User: The target is pyridoxamine 5'-phosphate oxidase from Actinomycetota.

Target sequence: MEIDEARMEVLSEQECLKLLGSVAVGRVVYTVRALPAVQPVNFVVDSGGVVFRTGEGTKFALAVRGAIVAFEADEFDLENRTGWDVTVTGHAREIHDPQEVARLRRVLRPWAPGVKEHFIRIAPEIVTGRRLVRPAVEAPAEER

Starting nanobody, numbered sequentially along the chain: EVQLVESGGGLVQAGGSLRLSCVASGIIVEKFLMAWYRQPPGNERDWVATIRRLSIDYADSVKGRFTVSRDNAKNTLYLQMNSLEPEDTATYYCWDQFSQIWGQGTLVTVSS

Expert: Every structure and binding outcome here is computed, and none has been measured.

User: The binder's S99, in CDR3, has no steady contact with the target. Does S99N hurt or help binding?

Expert: It is predicted to help, and becomes the current lead. N99 makes no steady contact either. Elsewhere, the binder's R52 trades hydrogen bonds to the backbone of target R106 and V107 for ones to the backbone of V23 and F43, and now touches A24. The binder's G26 loses its backbone bond to target K18. Any benefit seems indirect.

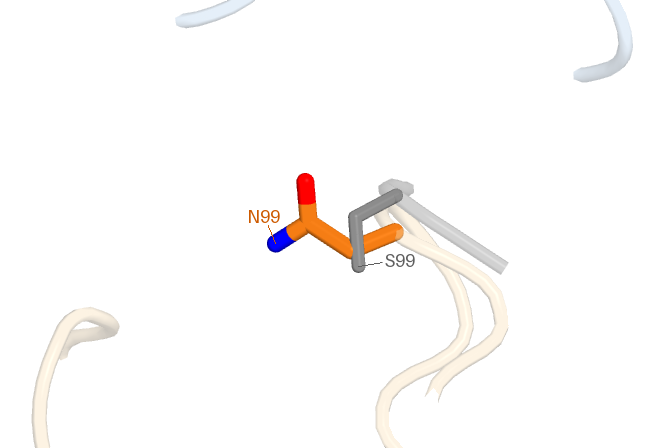
S99N has no target residue near enough to draw; close-ups show the old side chain in gray, the new in orange and target residues in blue. Throughout, dashed lines are the polar contacts of just the one model drawn; the discussion ignores those that don't recur across predictions.

User: F32, in CDR1, rests against target K18, G21 and S22. Can I order F32L without worrying about losing binding?

Expert: No, predicted binding drops sharply, and the binder cannot be placed reliably. Glycine leaves a flat patch on this target helix, which a ring probably covers better than branched leucine.

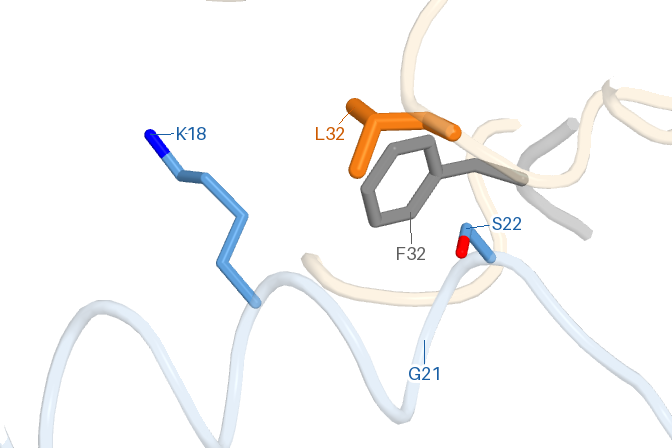
F32L with target K18, G21 and S22.

User: F98, in CDR3, touches target L17, K18, G21 and V45. Does F98Q reduce binding?

Expert: Yes, the predicted loss is large, with no trustworthy bound structure. A polar amide is probably a poor partner for the greasy L17 and V45.

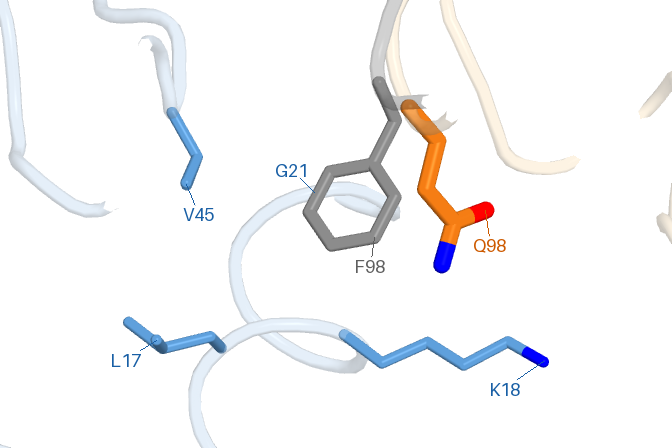
F98Q, laid onto the earlier design's pose, with target L17, K18, G21 and V45.

User: S55, in CDR2, makes no lasting target contact. If I drop S55L from the panel, would I miss a better binder?

Expert: Yes, keep it; it is predicted to bind better, and S99N/S55L is now the current lead. L55 reaches the target's W111, likely adding a hydrophobic contact that serine was too small and polar to make.

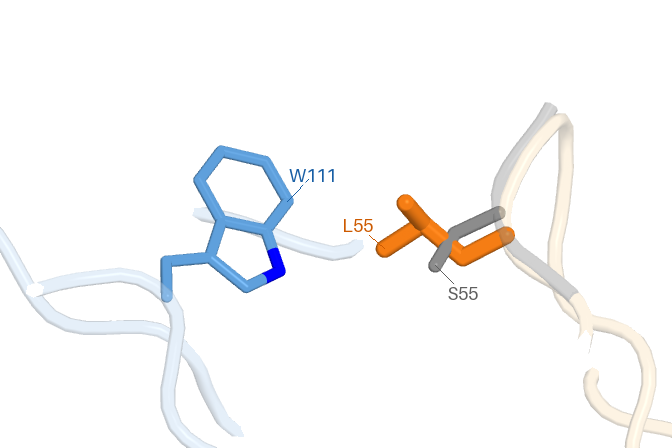
S55L with target W111.

User: W95, in CDR3, lies against target V107. Does W95L make this a weaker binder?

Expert: Yes, much weaker in the prediction, which settles on no clear binding mode. Leucine is hydrophobic too, so the broad ring may be needed to reach V107 or to support the binder's own loop.

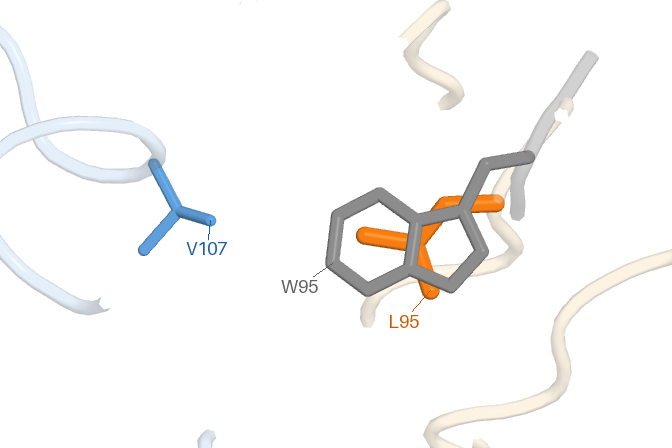
W95L with target V107.

User: K31, in CDR1, touches target S22 and forms a salt bridge with E75. Does K31H hurt or help?

Expert: It hurts predicted binding. H31 keeps the S22 contact but loses the salt bridge, probably because histidine is shorter and mostly uncharged.

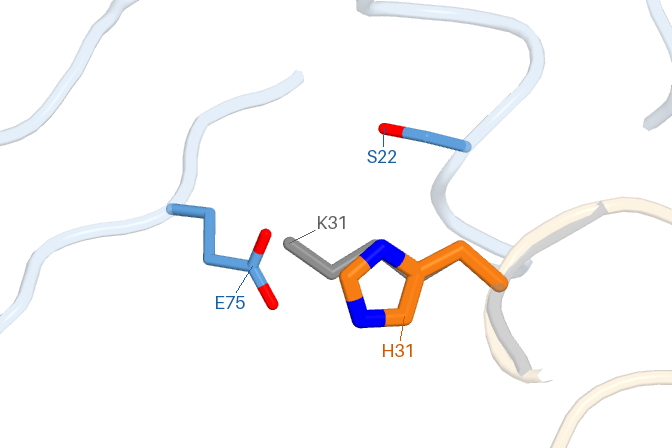
K31H with target S22 and E75.

User: Back to F98, which covers target L17, K18, G21 and V45. Can I order F98M without risking binding?

Expert: No, binding likely drops, though less than with glutamine. M98 still touches L17 and V45 but not K18 or G21. It seems to supply the hydrophobic character without the ring's breadth.

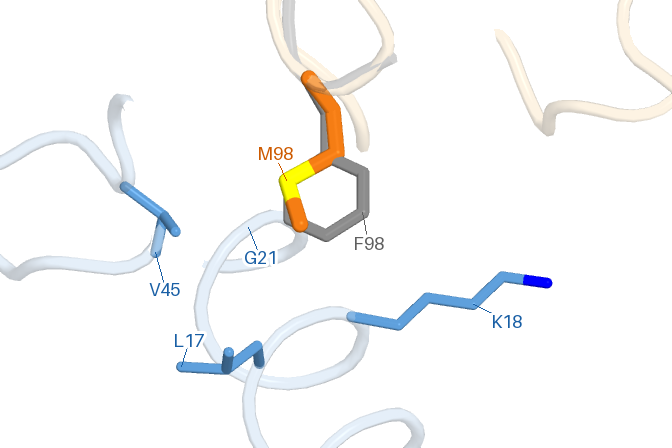
F98M with target L17, K18, G21 and V45.

User: The current lead's L55 leans on target W111. Does L55R reduce binding?

Expert: Yes, it is expected to reduce it greatly, and the modelled placement becomes unreliable. Arginine may both spoil the hydrophobic contact and bring positive charge too near the target's R109.

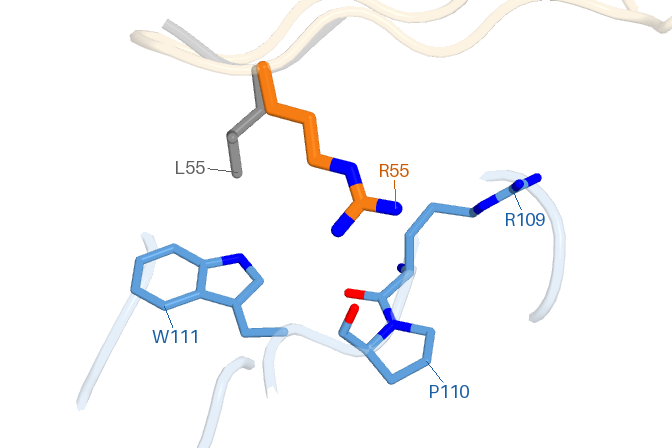
L55R, laid onto the earlier design's pose, with target R109, P110 and W111.

User: R52, in CDR2, hydrogen-bonds to the backbone of target V23 and F43 and touches A24. Would skipping R52Y mean missing a better binder?

Expert: No, drop it; predicted binding declines steeply, leaving no dependable complex. A rigid, bulky ring probably cannot reach those backbone groups as a flexible polar side chain can.

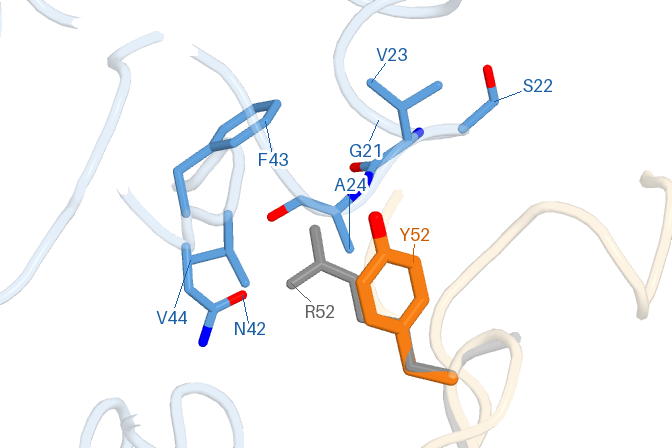
R52Y, laid onto the earlier design's pose, with target residues including V23, A24 and F43.

User: Q97, in CDR3, hydrogen-bonds to the backbone of target V45. Does Q97F weaken the binder?

Expert: Yes, it is modelled as weaker. F97 touches target V44, D46 and V107 but cannot make that hydrogen bond. The binder's Q100 also loses its bond to D46, while its T50 gains one to the backbone of target R106. The added contacts apparently do not repay the polar ones lost along this strand.

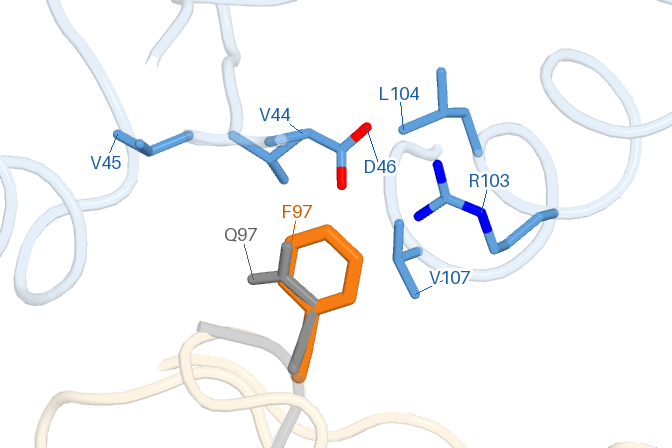
Q97F with target residues including V44, V45, D46 and V107.

User: Returning to L55 and its contact with target W111, does L55I hurt or help?

Expert: Neither; predicted binding is about the same, and the current lead keeps leucine. I55 also touches W111, suggesting that hydrophobic bulk matters more here than exact branching.

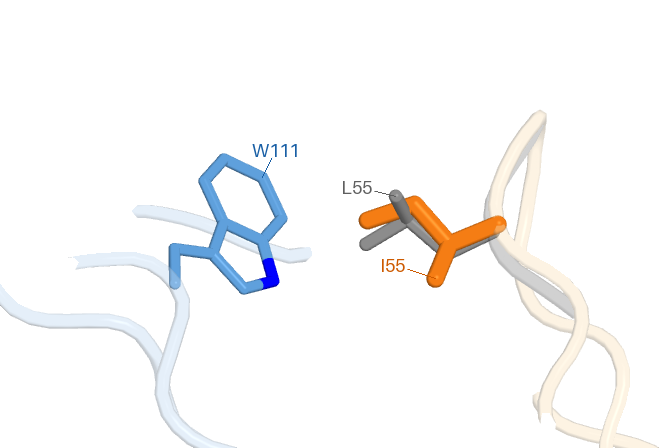
L55I with target W111.

User: Is F32E safe to order? It replaces the ring lying on target K18, G21 and S22.

Expert: No, binding is expected to fall a long way. E32 holds no steady target contact, even with the positive K18 to pair with. The site appears to reward flat coverage over charge.

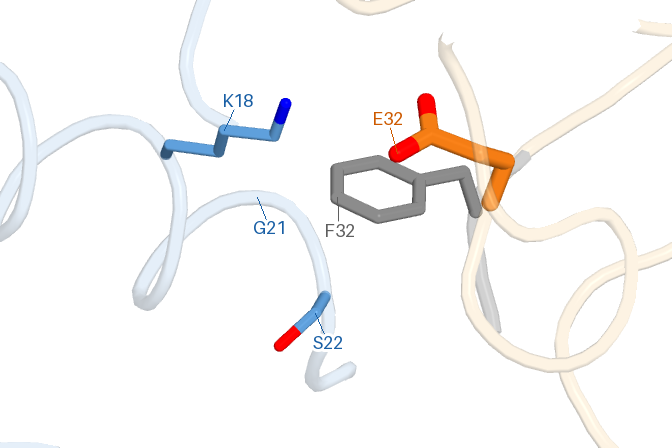
F32E with target K18, G21 and S22.

User: Does F98D reduce binding, in place of the ring that meets target L17, K18, G21 and V45?

Expert: Yes, severely in the prediction, and no convincing complex emerges. Burying a short, charged side chain against L17 and V45 is probably costly, which fits glutamine also faring worse than methionine.

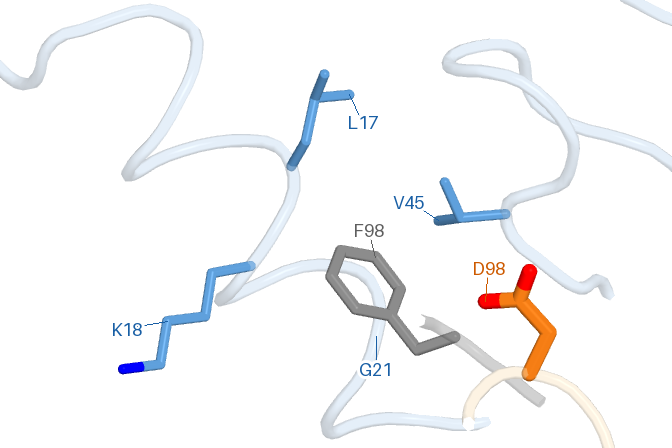
F98D with target L17, K18, G21 and V45.

User: D57, in CDR2, touches target R109 and forms a salt bridge with it. I'm tempted to leave out D57R. Would I miss a better binder?

Expert: No, predicted binding is far poorer, and where the binder sits becomes uncertain. Reversing the charge likely turns attraction to R109 into repulsion.

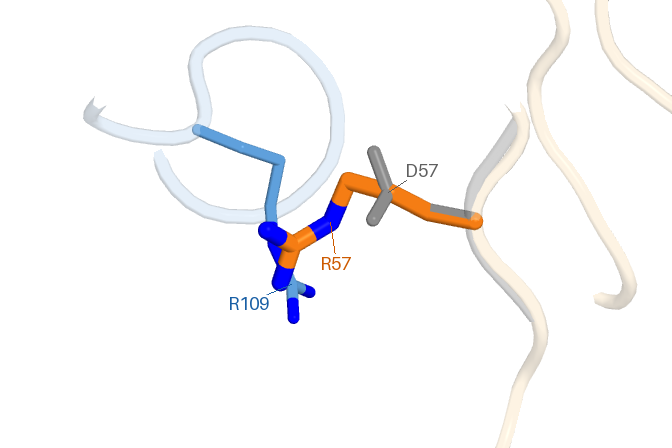
D57R, laid onto the earlier design's pose, with target R109.

User: Does D57V, at that same partner of target R109, make a weaker binder?

Expert: Yes, far weaker by prediction. V57 still touches R109, but the salt bridge is gone, and the binder's L55 loses contact with target W111. Merely touching R109 seems insufficient, and the aspartate may also help position CDR2.

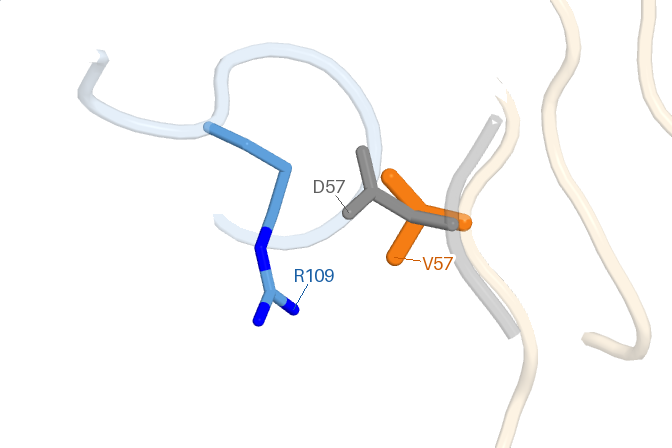
D57V with target R109.

User: R52 still bonds to the backbone of target V23 and F43 and touches A24. Does R52Q hurt or help?

Expert: It helps predicted binding, making S99N/S55L/R52Q the current lead. Q52 keeps the V23 bond and the A24 contact, and bonds to the backbone of target G21 instead of F43. The site seems to suit a flexible hydrogen-bonding side chain, with no need for charge, and a compact amide may fit more easily than arginine or tyrosine.

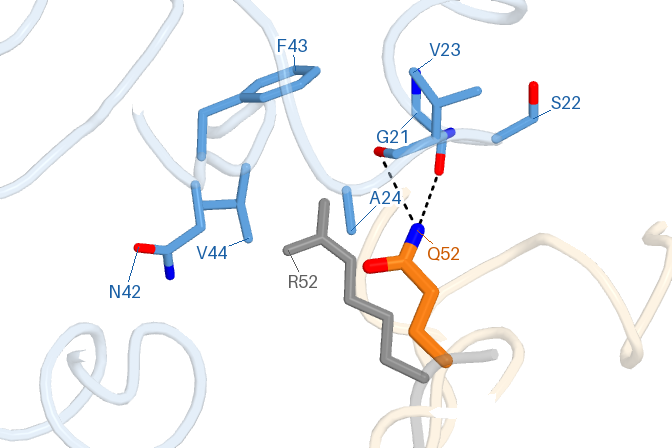
R52Q with target residues including G21, V23, A24 and F43.

User: F32 remains against target K18, G21 and S22. Can I order F32I without losing binding?

Expert: No, a heavy loss is predicted, with no reliable docking position. As with leucine, hydrophobicity alone falls short, which again points to the flat ring.

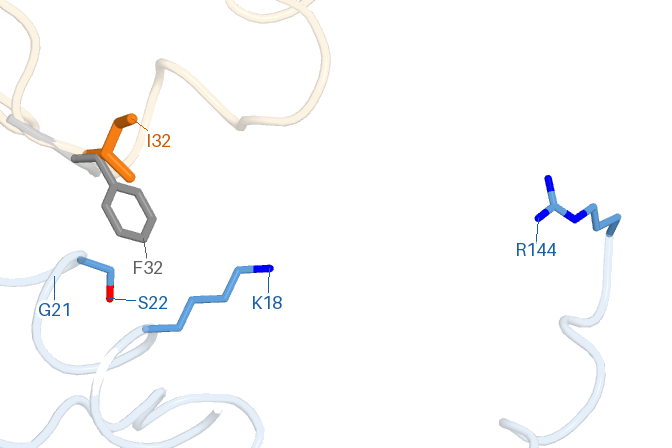
F32I with target K18, G21, S22 and R144.

User: In the current lead, D57 touches target R109, though without a steady salt bridge. Does D57N reduce binding?

Expert: Yes, it reduces predicted binding. N57 still touches R109, but the binder's Q52 loses its bond to the backbone of target G21. Asparagine is nearly aspartate's shape, so the negative charge probably helps even without a fixed salt bridge.

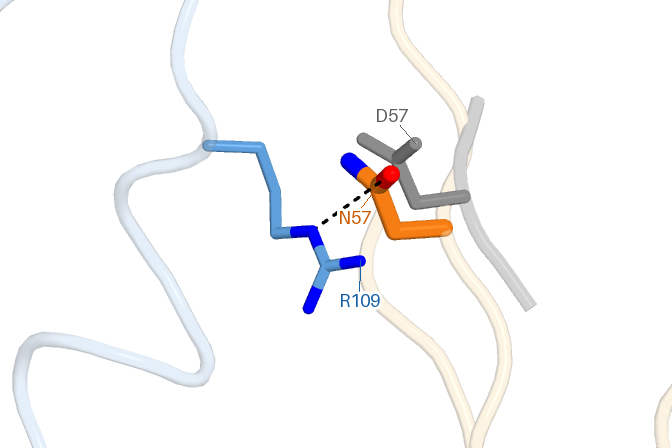
D57N with target R109.

User: Which design is best overall?

Expert: S99N/S55L/R52Q, which has a confidently modelled interface and is predicted to bind far better than the start.

Final sequence: EVQLVESGGGLVQAGGSLRLSCVASGIIVEKFLMAWYRQPPGNERDWVATIQRLLIDYADSVKGRFTVSRDNAKNTLYLQMNSLEPEDTATYYCWDQFNQIWGQGTLVTVSS

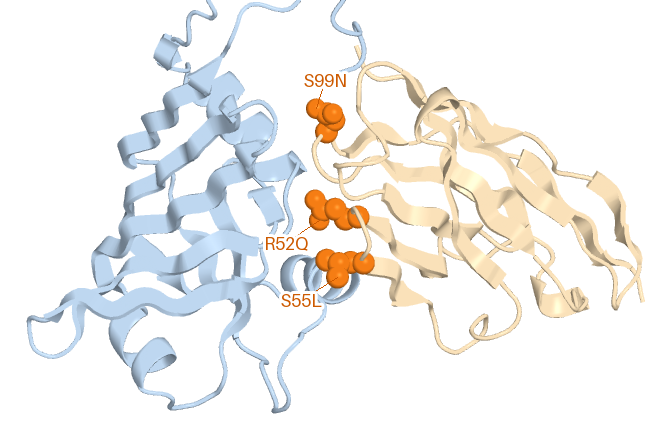
The whole final complex, with the target in pale blue, the binder in pale orange and the side chains that differ from the start as orange spheres.

User: What does this target want from a binder?

Expert: The predictions favor aromatic rings at three binder positions: F32 over the target helix at K18, G21 and S22, F98 against that helix and V45, and W95 on V107. A leucine or isoleucine at binder position 55 adds contact with target W111.

Around these, they favor glutamine at binder positions 52 and 97 for hydrogen bonds to the target's backbone, and aspartate at 57 beside target R109. Lysine is preferred to histidine at 31, although its salt bridge to target E75 is absent from the final model. N99 is favored for reasons its own contacts do not explain. The binder's R53 pairs with target E75 and its Q100 bonds to D46, but neither was varied.

The predictions argue against replacing the three rings with smaller or polar side chains, putting rings at 52 or 97, removing the negative charge at 57, and placing arginine at 55 or 57, near the target's R109.